Q: What is the target, and where does the binder sit?

A: It is ribosome hibernation promoting factor from Verrucomicrobiaceae, possibly just one domain of it. The site consists mainly of beta strands and an adjoining loop. All structures and binding effects here are computed predictions, not laboratory measurements.

Q: The target sequence is: MQLHLSPRNLKLTAAIHQYAAEKVLHLEDLAEEIMAAHVVLINDEAARAQKKFTVKAHLAVPGPDIHAQESGEDLYAALDKVTAKLARQLRKRHTALIDKKRQKKQRLKEAAKKRGA

The starting design, a helical minibinder of 85 residues, is: SAEAELMRLQNAATDSAEYFVEGSPDLDGLRALERKVERIIADLKRLLRENRGDPEIQAGGQNALDFAEMHLSMVRARIRRLEAQ

Folding the sequences together gives this model.
Amino acid sequence: MQLHLSPRNLKLTAAIHQYAAEKVLHLEDLAEEIMAAHVVLINDEAARAQKKFTVKAHLAVPGPDIHAQESGEDLYAALDKVTAKLARQLRKRHTALIDKKRQKKQRLKEAAKKRGA
Amino acid sequence: SAEAELMRLQNAATDSAEYFVEGSPDLDGLRALERKVERIIADLKRLLRENRGDPEIQAGGQNALDFAEMHLSMVRARIRRLEAQ
Repeated sequence: MQLHLSPRNLKLTAAIHQYAAEKVLHLEDLAEEIMAAHVVLINDEAARAQKKFTVKAHLAVPGPDIHAQESGEDLYAALDKVTAKLARQLRKRHTALIDKKRQKKQRLKEAAKKRGA
Repeated sequence: SAEAELMRLQNAATDSAEYFVEGSPDLDGLRALERKVERIIADLKRLLRENRGDPEIQAGGQNALDFAEMHLSMVRARIRRLEAQ
């Protein structure tokens, strides 16, 4: 997976880069193939303190891309919220595969119950 | 200054990528975007060459260049897909 951070009106420090990389790496646990992640980090100097930072993220995955954005007074908190939204979308995309696995597992459990009863 | 130029190029690359994703440009818009991103890349390469002794410019400029090159490849791929229709 390639991760690209795109700052707007802020300095991209090593700490920010490492934090974002760790959060995005965790999303790979939820999907078999994330090809790329693009994360835009915005310092909105005109906004109120509660919306000083905006994080926009786009994941290139098989099928339509998924995206999320959040704002906050803390860049790291906004990044956490965005990755949580992406995680929810990734789990929804996996629903068909997970449901097929559950249906197969349920059929095996039902067969095992008939044999064991 | 080199720092101001880096900020300008970073912001331009970010704006281009947001337009590519959110603006849904047609083929003419994509070709204009391709030219803009090519200029951003050329300007970033020049900035890096002219500031080899500045570690912050090198790190920030290389990050912006890596992003802009990935973005250009995505713009070109969409152009090719639309031309093949």

What comes of the first swap in the binder, methionine 74 to tyrosine?

A: Met74, on helix 3, has no stable target contact. Predicted binding is about the same, so the start remains the working design. The tyrosine rests against target His38, apparently adding little.

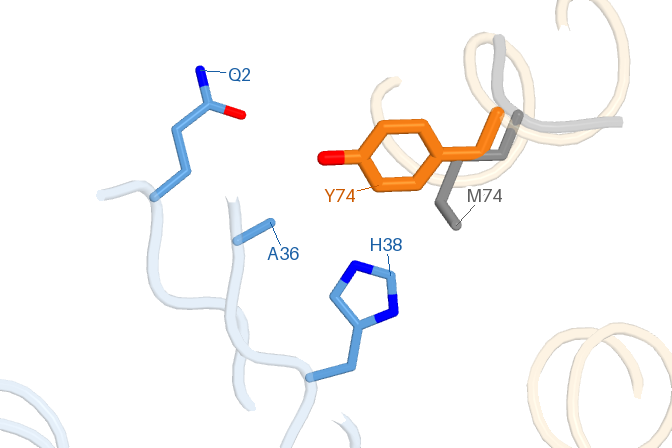
Methionine 74 to tyrosine near target Gln2, Ala36 and His38, with the old side chain gray, the new one orange and target residues blue. These views use one predicted model apiece and draw its polar contacts as dashes; the discussion ignores those that don't recur across predictions.

Q: What about glutamate 22 to histidine together with asparagine 63 to glutamate?

A: Glu22, on helix 1, grazes target Lys56, while Asn63, on helix 3, hydrogen-bonds to the backbone of target Leu5. The pair is predicted to bind worse and is dropped. No reliable pose emerges, and neither swap can be blamed alone.

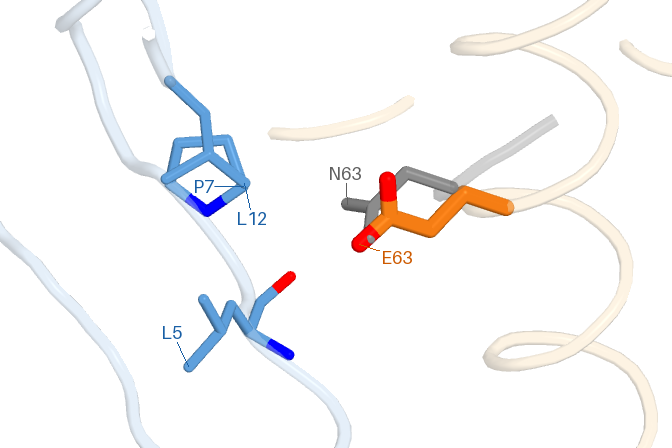
Asparagine 63 to glutamate, with target Leu5, Pro7 and Leu12.

Q: And methionine 7 to glutamine?

A: Met7, on helix 1, lies against target Asn9. By the model, the variant is less likely to bind, so methionine stays. Its placement is too uncertain for contacts to explain why.

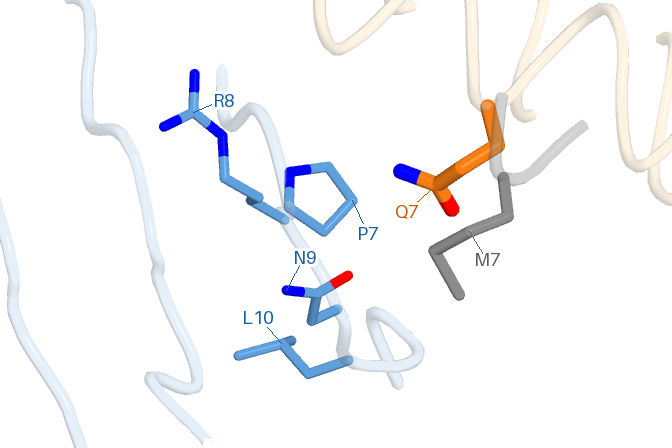
Methionine 7 to glutamine, beside target Pro7 through Leu10.

Q: What does serine 24 to arginine do?

A: Ser24 sits in a binder loop without a lasting target contact. The swap is predicted to bind better and enters the working design. Arginine makes no lasting contact either. Binder Gln10 gains a hydrogen bond to the backbone of target Leu10, so the benefit may be indirect.

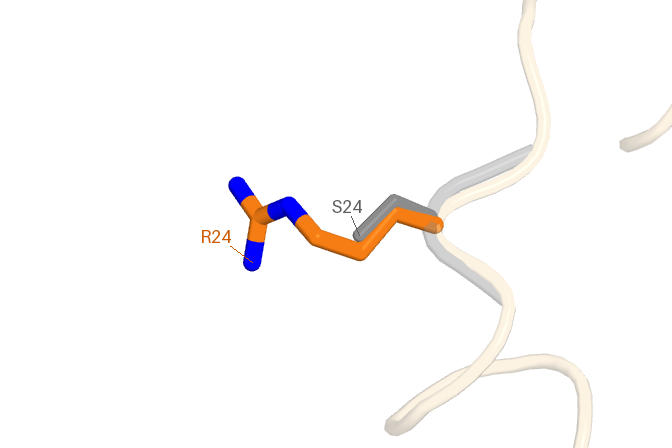
Serine 24 to arginine, with the old binder laid onto the new pose and no target residue close enough to draw.

Q: With Arg24 in place, how does methionine 74 to tyrosine fare?

A: Met74 still has no regular partner on the target. This time the variant is predicted to bind worse and is set aside. Tyrosine only brushes target Gln2 and Ala36, which does not explain the decline.

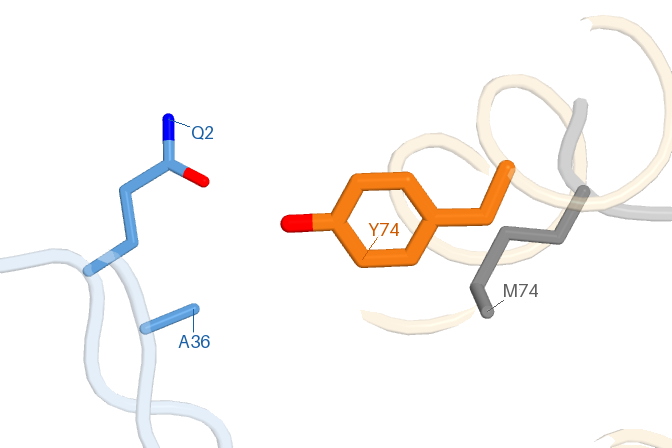
Methionine 74 to tyrosine, with target Gln2 and Ala36.

Q: What about aspartate 15 to tyrosine?

A: Asp15, on helix 1, lies against target Arg8 and forms a salt bridge with it. The model makes binding far less likely, so aspartate stays. There is no dependable pose, but losing the negative charge opposite that arginine is a plausible cause.

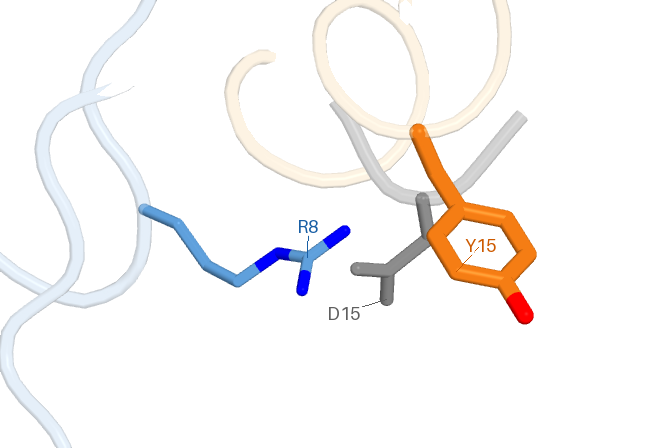
Aspartate 15 to tyrosine, with target Arg8.

Q: And threonine 14 to tryptophan?

A: Thr14, on helix 1, touches target Ser6 and Arg8 and hydrogen-bonds to the backbone of Pro7. This variant is predicted to bind far worse and is discarded. It cannot be placed reliably, perhaps because the large ring has no room so near the target backbone.

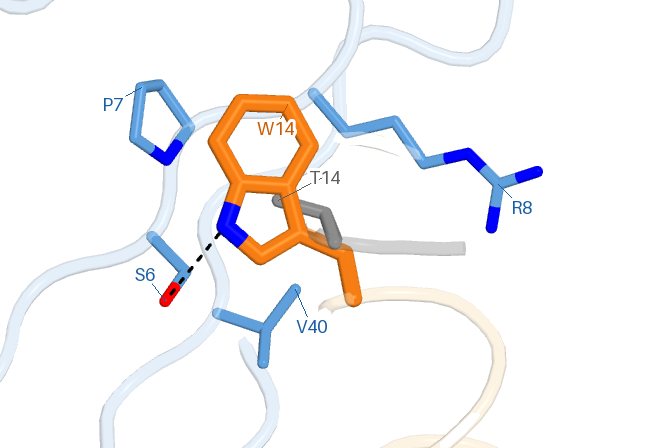
Threonine 14 to tryptophan, with target Ser6, Pro7, Arg8 and Val40.

Q: How does the round with glutamate 18 to isoleucine go?

A: Glu18, on helix 1, forms a salt bridge with target Lys56. The variant is more likely to bind, by the model, and becomes the working design. Isoleucine lightly touches target Val40 and Ile42, while binder Phe67 loses contact with target Ser6. A nonpolar side chain may suit those hydrophobic strand residues better than a charge does.

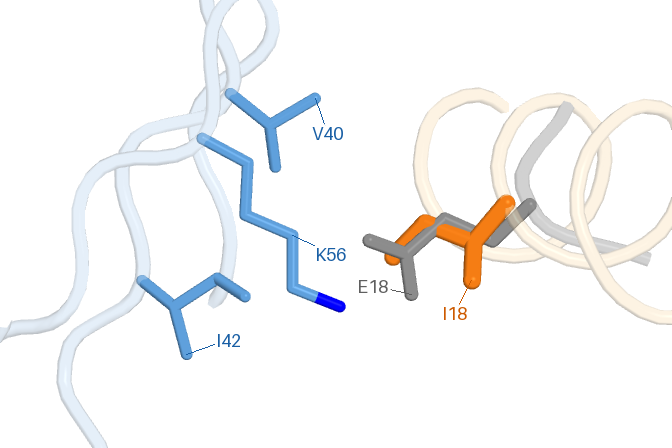
Glutamate 18 to isoleucine, with target Val40, Ile42 and Lys56.

Q: What about glutamate 22 to tryptophan?

A: Glu22 now forms a salt bridge with target Lys56. Predicted binding hardly changes, so glutamate stays. Tryptophan lies across target Val40, Lys56, Ala57 and His58, and other packing grows, but binder Asn63 loses its hold on target Leu5 and Leu12. The gains and losses may cancel.

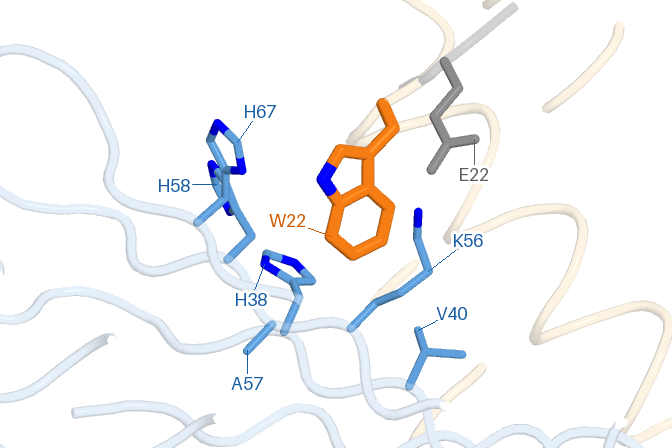
Glutamate 22 to tryptophan, with target Val40, Lys56, Ala57 and His58.

Q: And asparagine 63 to serine?

A: Asn63 hydrogen-bonds to the backbone of target Leu5 and rests on Leu12. The swap is predicted to bind far worse and is dropped. Serine only skims Leu12 and, probably being too short, misses the bond. Binder Met7 also loses contact with target Leu10, though some packing appears elsewhere.

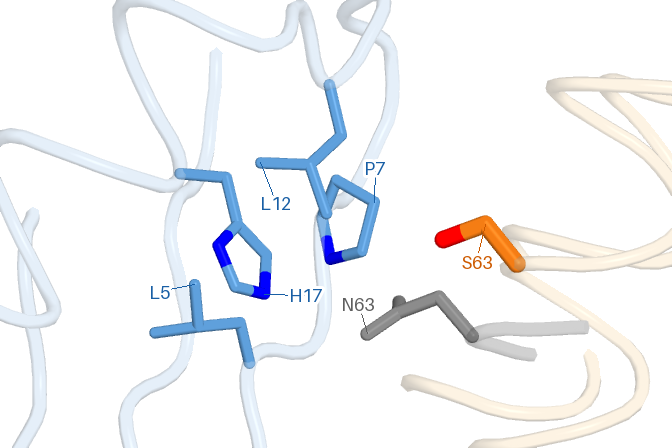
Asparagine 63 to serine, with target Leu5, Pro7, Leu12 and His17.

Q: What about asparagine 63 to leucine?

A: Asn63 starts with the same contacts to target Leu5 and Leu12. Binding is far less likely in the model, so asparagine stays. Leucine keeps the Leu12 packing, but its side chain cannot hydrogen-bond. Together with serine, this suggests that both the amide's reach and its polarity matter.

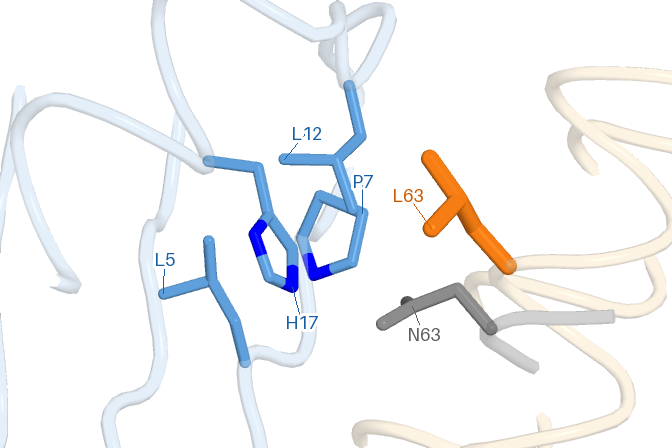
Asparagine 63 to leucine, with target Leu5, Pro7, Leu12 and His17.

Q: What comes of threonine 14 to alanine plus alanine 17 to tyrosine?

A: Thr14 touches target Ser6, Pro7 and Arg8 and bonds to the Pro7 backbone; Ala17, a helical turn along, just reaches target His38. The pair is predicted to bind better, and both swaps join the working design. Ala14 keeps only the Arg8 contact, while Tyr17 covers target His38 and Val40. Binder Ile18, Val21 and Phe67 gain packing as Gln10, Asp15 and Asn63 give up some contacts. The smaller residue may let the ring settle onto the strands, but neither swap is tested alone.

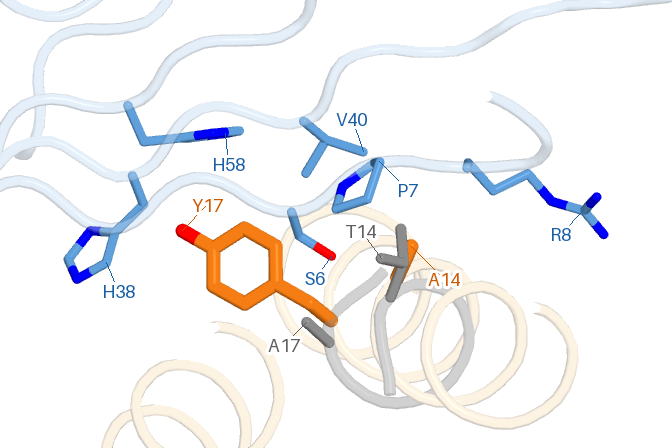
Threonine 14 to alanine and alanine 17 to tyrosine, with target Ser6, Pro7, Arg8, His38 and Val40.

Q: And glutamate 22 to glycine?

A: Glu22 leans on target Lys56 and pairs with its charge. The variant is about as likely to bind, by the model, and is not kept. Glycine has no stable contact, and binder Ile18 also leaves Lys56, so this salt bridge seems dispensable.

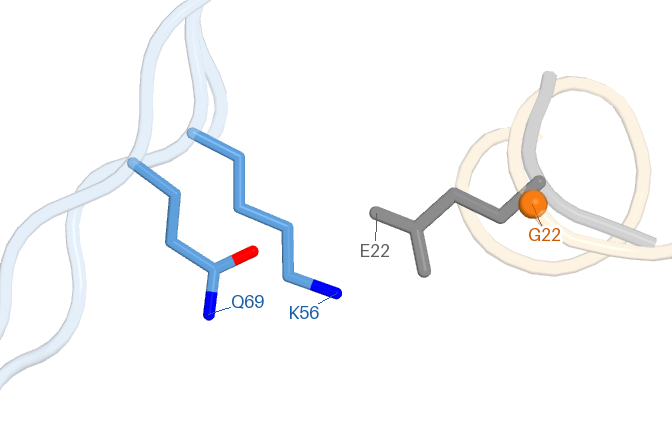
Glutamate 22 to glycine, with target Lys56 and Gln69.

Q: What does phenylalanine 67 to asparagine do?

A: Phe67, on helix 3, lies along target His4, Leu5 and Ser6. Predicted binding holds level, and phenylalanine stays. Asparagine touches His4 and hydrogen-bonds to His4, Ser6 and the Leu5 backbone, so polar bonds may substitute for the ring's packing.

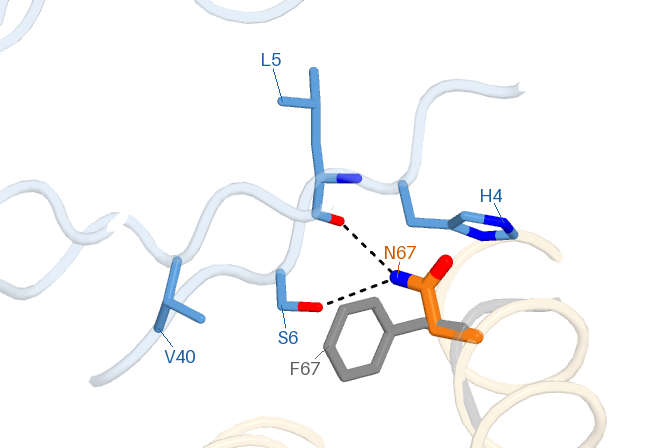
Phenylalanine 67 to asparagine, with target His4, Leu5, Ser6 and Val40.

Q: How about asparagine 11 to aspartate?

A: Asn11, on helix 1, touches target Arg8 and hydrogen-bonds to the backbone of Asn9. The prediction is essentially unchanged, so asparagine remains. Aspartate keeps both contacts and adds a salt bridge to Arg8, whose value may be offset by the cost of shedding water.

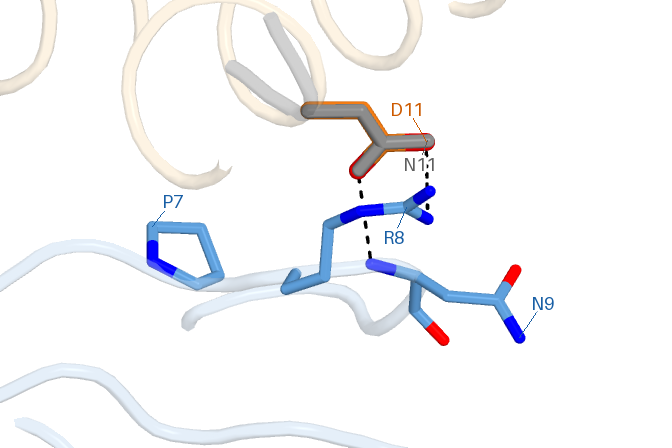
Asparagine 11 to aspartate, with target Pro7, Arg8 and Asn9.

Q: And asparagine 11 to glutamine with alanine 14 to tyrosine?

A: Both old residues touch target Arg8, and Asn11 also bonds to the backbone of target Asn9. The pair is predicted to bind far worse and is discarded. No trustworthy pose results. Crowding at position 14 would fit the tryptophan result there, though glutamine may contribute.

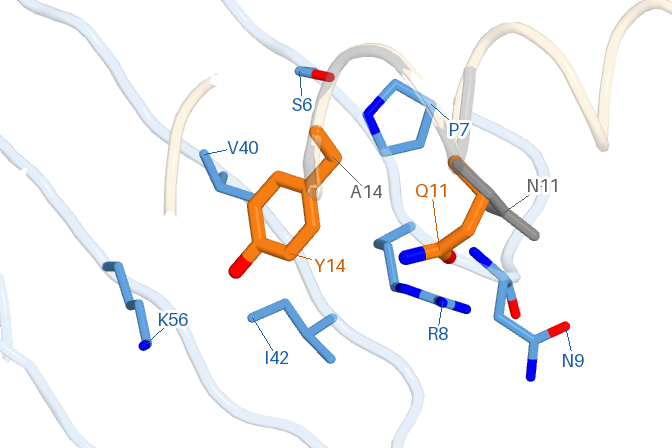
Asparagine 11 to glutamine and alanine 14 to tyrosine, laid onto the earlier design's pose near target Ser6 through Asn9.

Q: What does methionine 7 to glutamine do in this working design?

A: Met7 still rests on target Asn9. Here predicted binding is about the same, and methionine is retained. Glutamine grazes target Asn9 and Leu10. The swaps adopted since its earlier round may make the interface more tolerant.

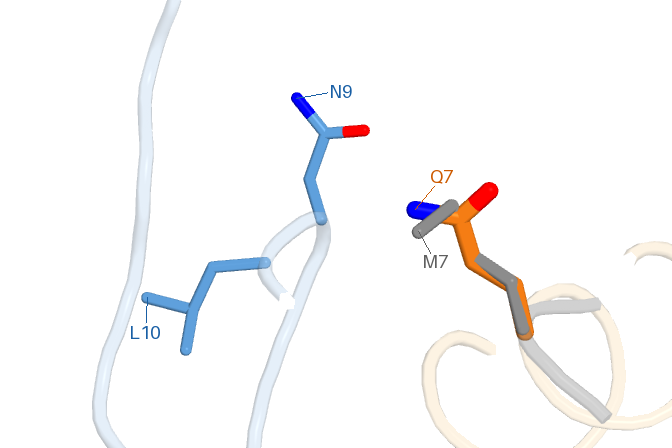
Methionine 7 to glutamine, with target Asn9 and Leu10.

Q: And alanine 14 to arginine?

A: Ala14 sits against target Arg8. By the model, this variant is far less likely to bind, so alanine stays. Its pose is unresolved, but bulk is again a likely cause, perhaps with repulsion from Arg8.

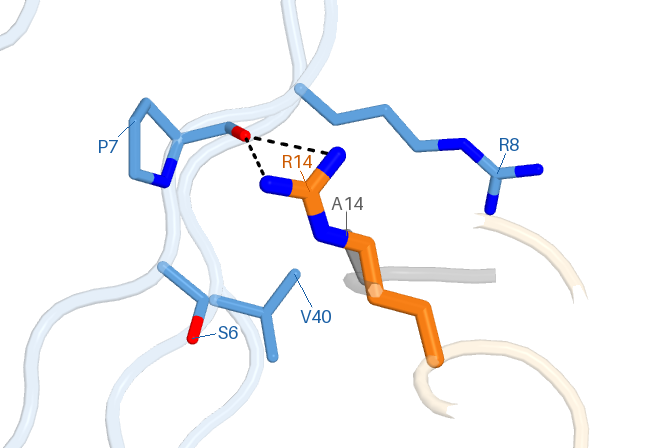
Alanine 14 to arginine, with target Ser6, Pro7, Arg8 and Val40.

Q: Which design is best overall?

A: The one carrying Ala14, Tyr17, Ile18 and Arg24. It is predicted to bind far better than the start, with a confidently modelled interface. Its sequence is: SAEAELMRLQNAAADSYIYFVEGRPDLDGLRALERKVERIIADLKRLLRENRGDPEIQAGGQNALDFAEMHLSMVRARIRRLEAQ

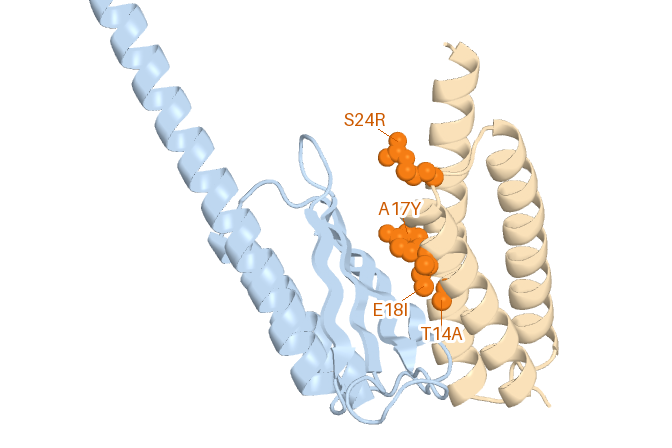
The final complex, with the target pale blue, the binder pale orange and side chains that differ from the start as orange spheres.

Q: What does this target want from a binder?

A: The predictions favor helices 1 and 3 lying against the target's strands and loop. On helix 1, they favor a small residue at 14 paired with tyrosine at 17, over target His38 and Val40, and nonpolar isoleucine at 18. They also favor aspartate at 15 facing target Arg8, and asparagine or aspartate at 11 bonding to the loop backbone. On helix 3, they favor Asn63 reaching the backbone of target Leu5, while 67 accepts either phenylalanine's ring or asparagine's amide.

Binder position 22 is tolerant, and Arg24 helps without an evident contact. The predictions argue against bulk at 14, losing the acid at 15 or replacing the amide at 63, and they give no support to glutamine at 7 or tyrosine at 74.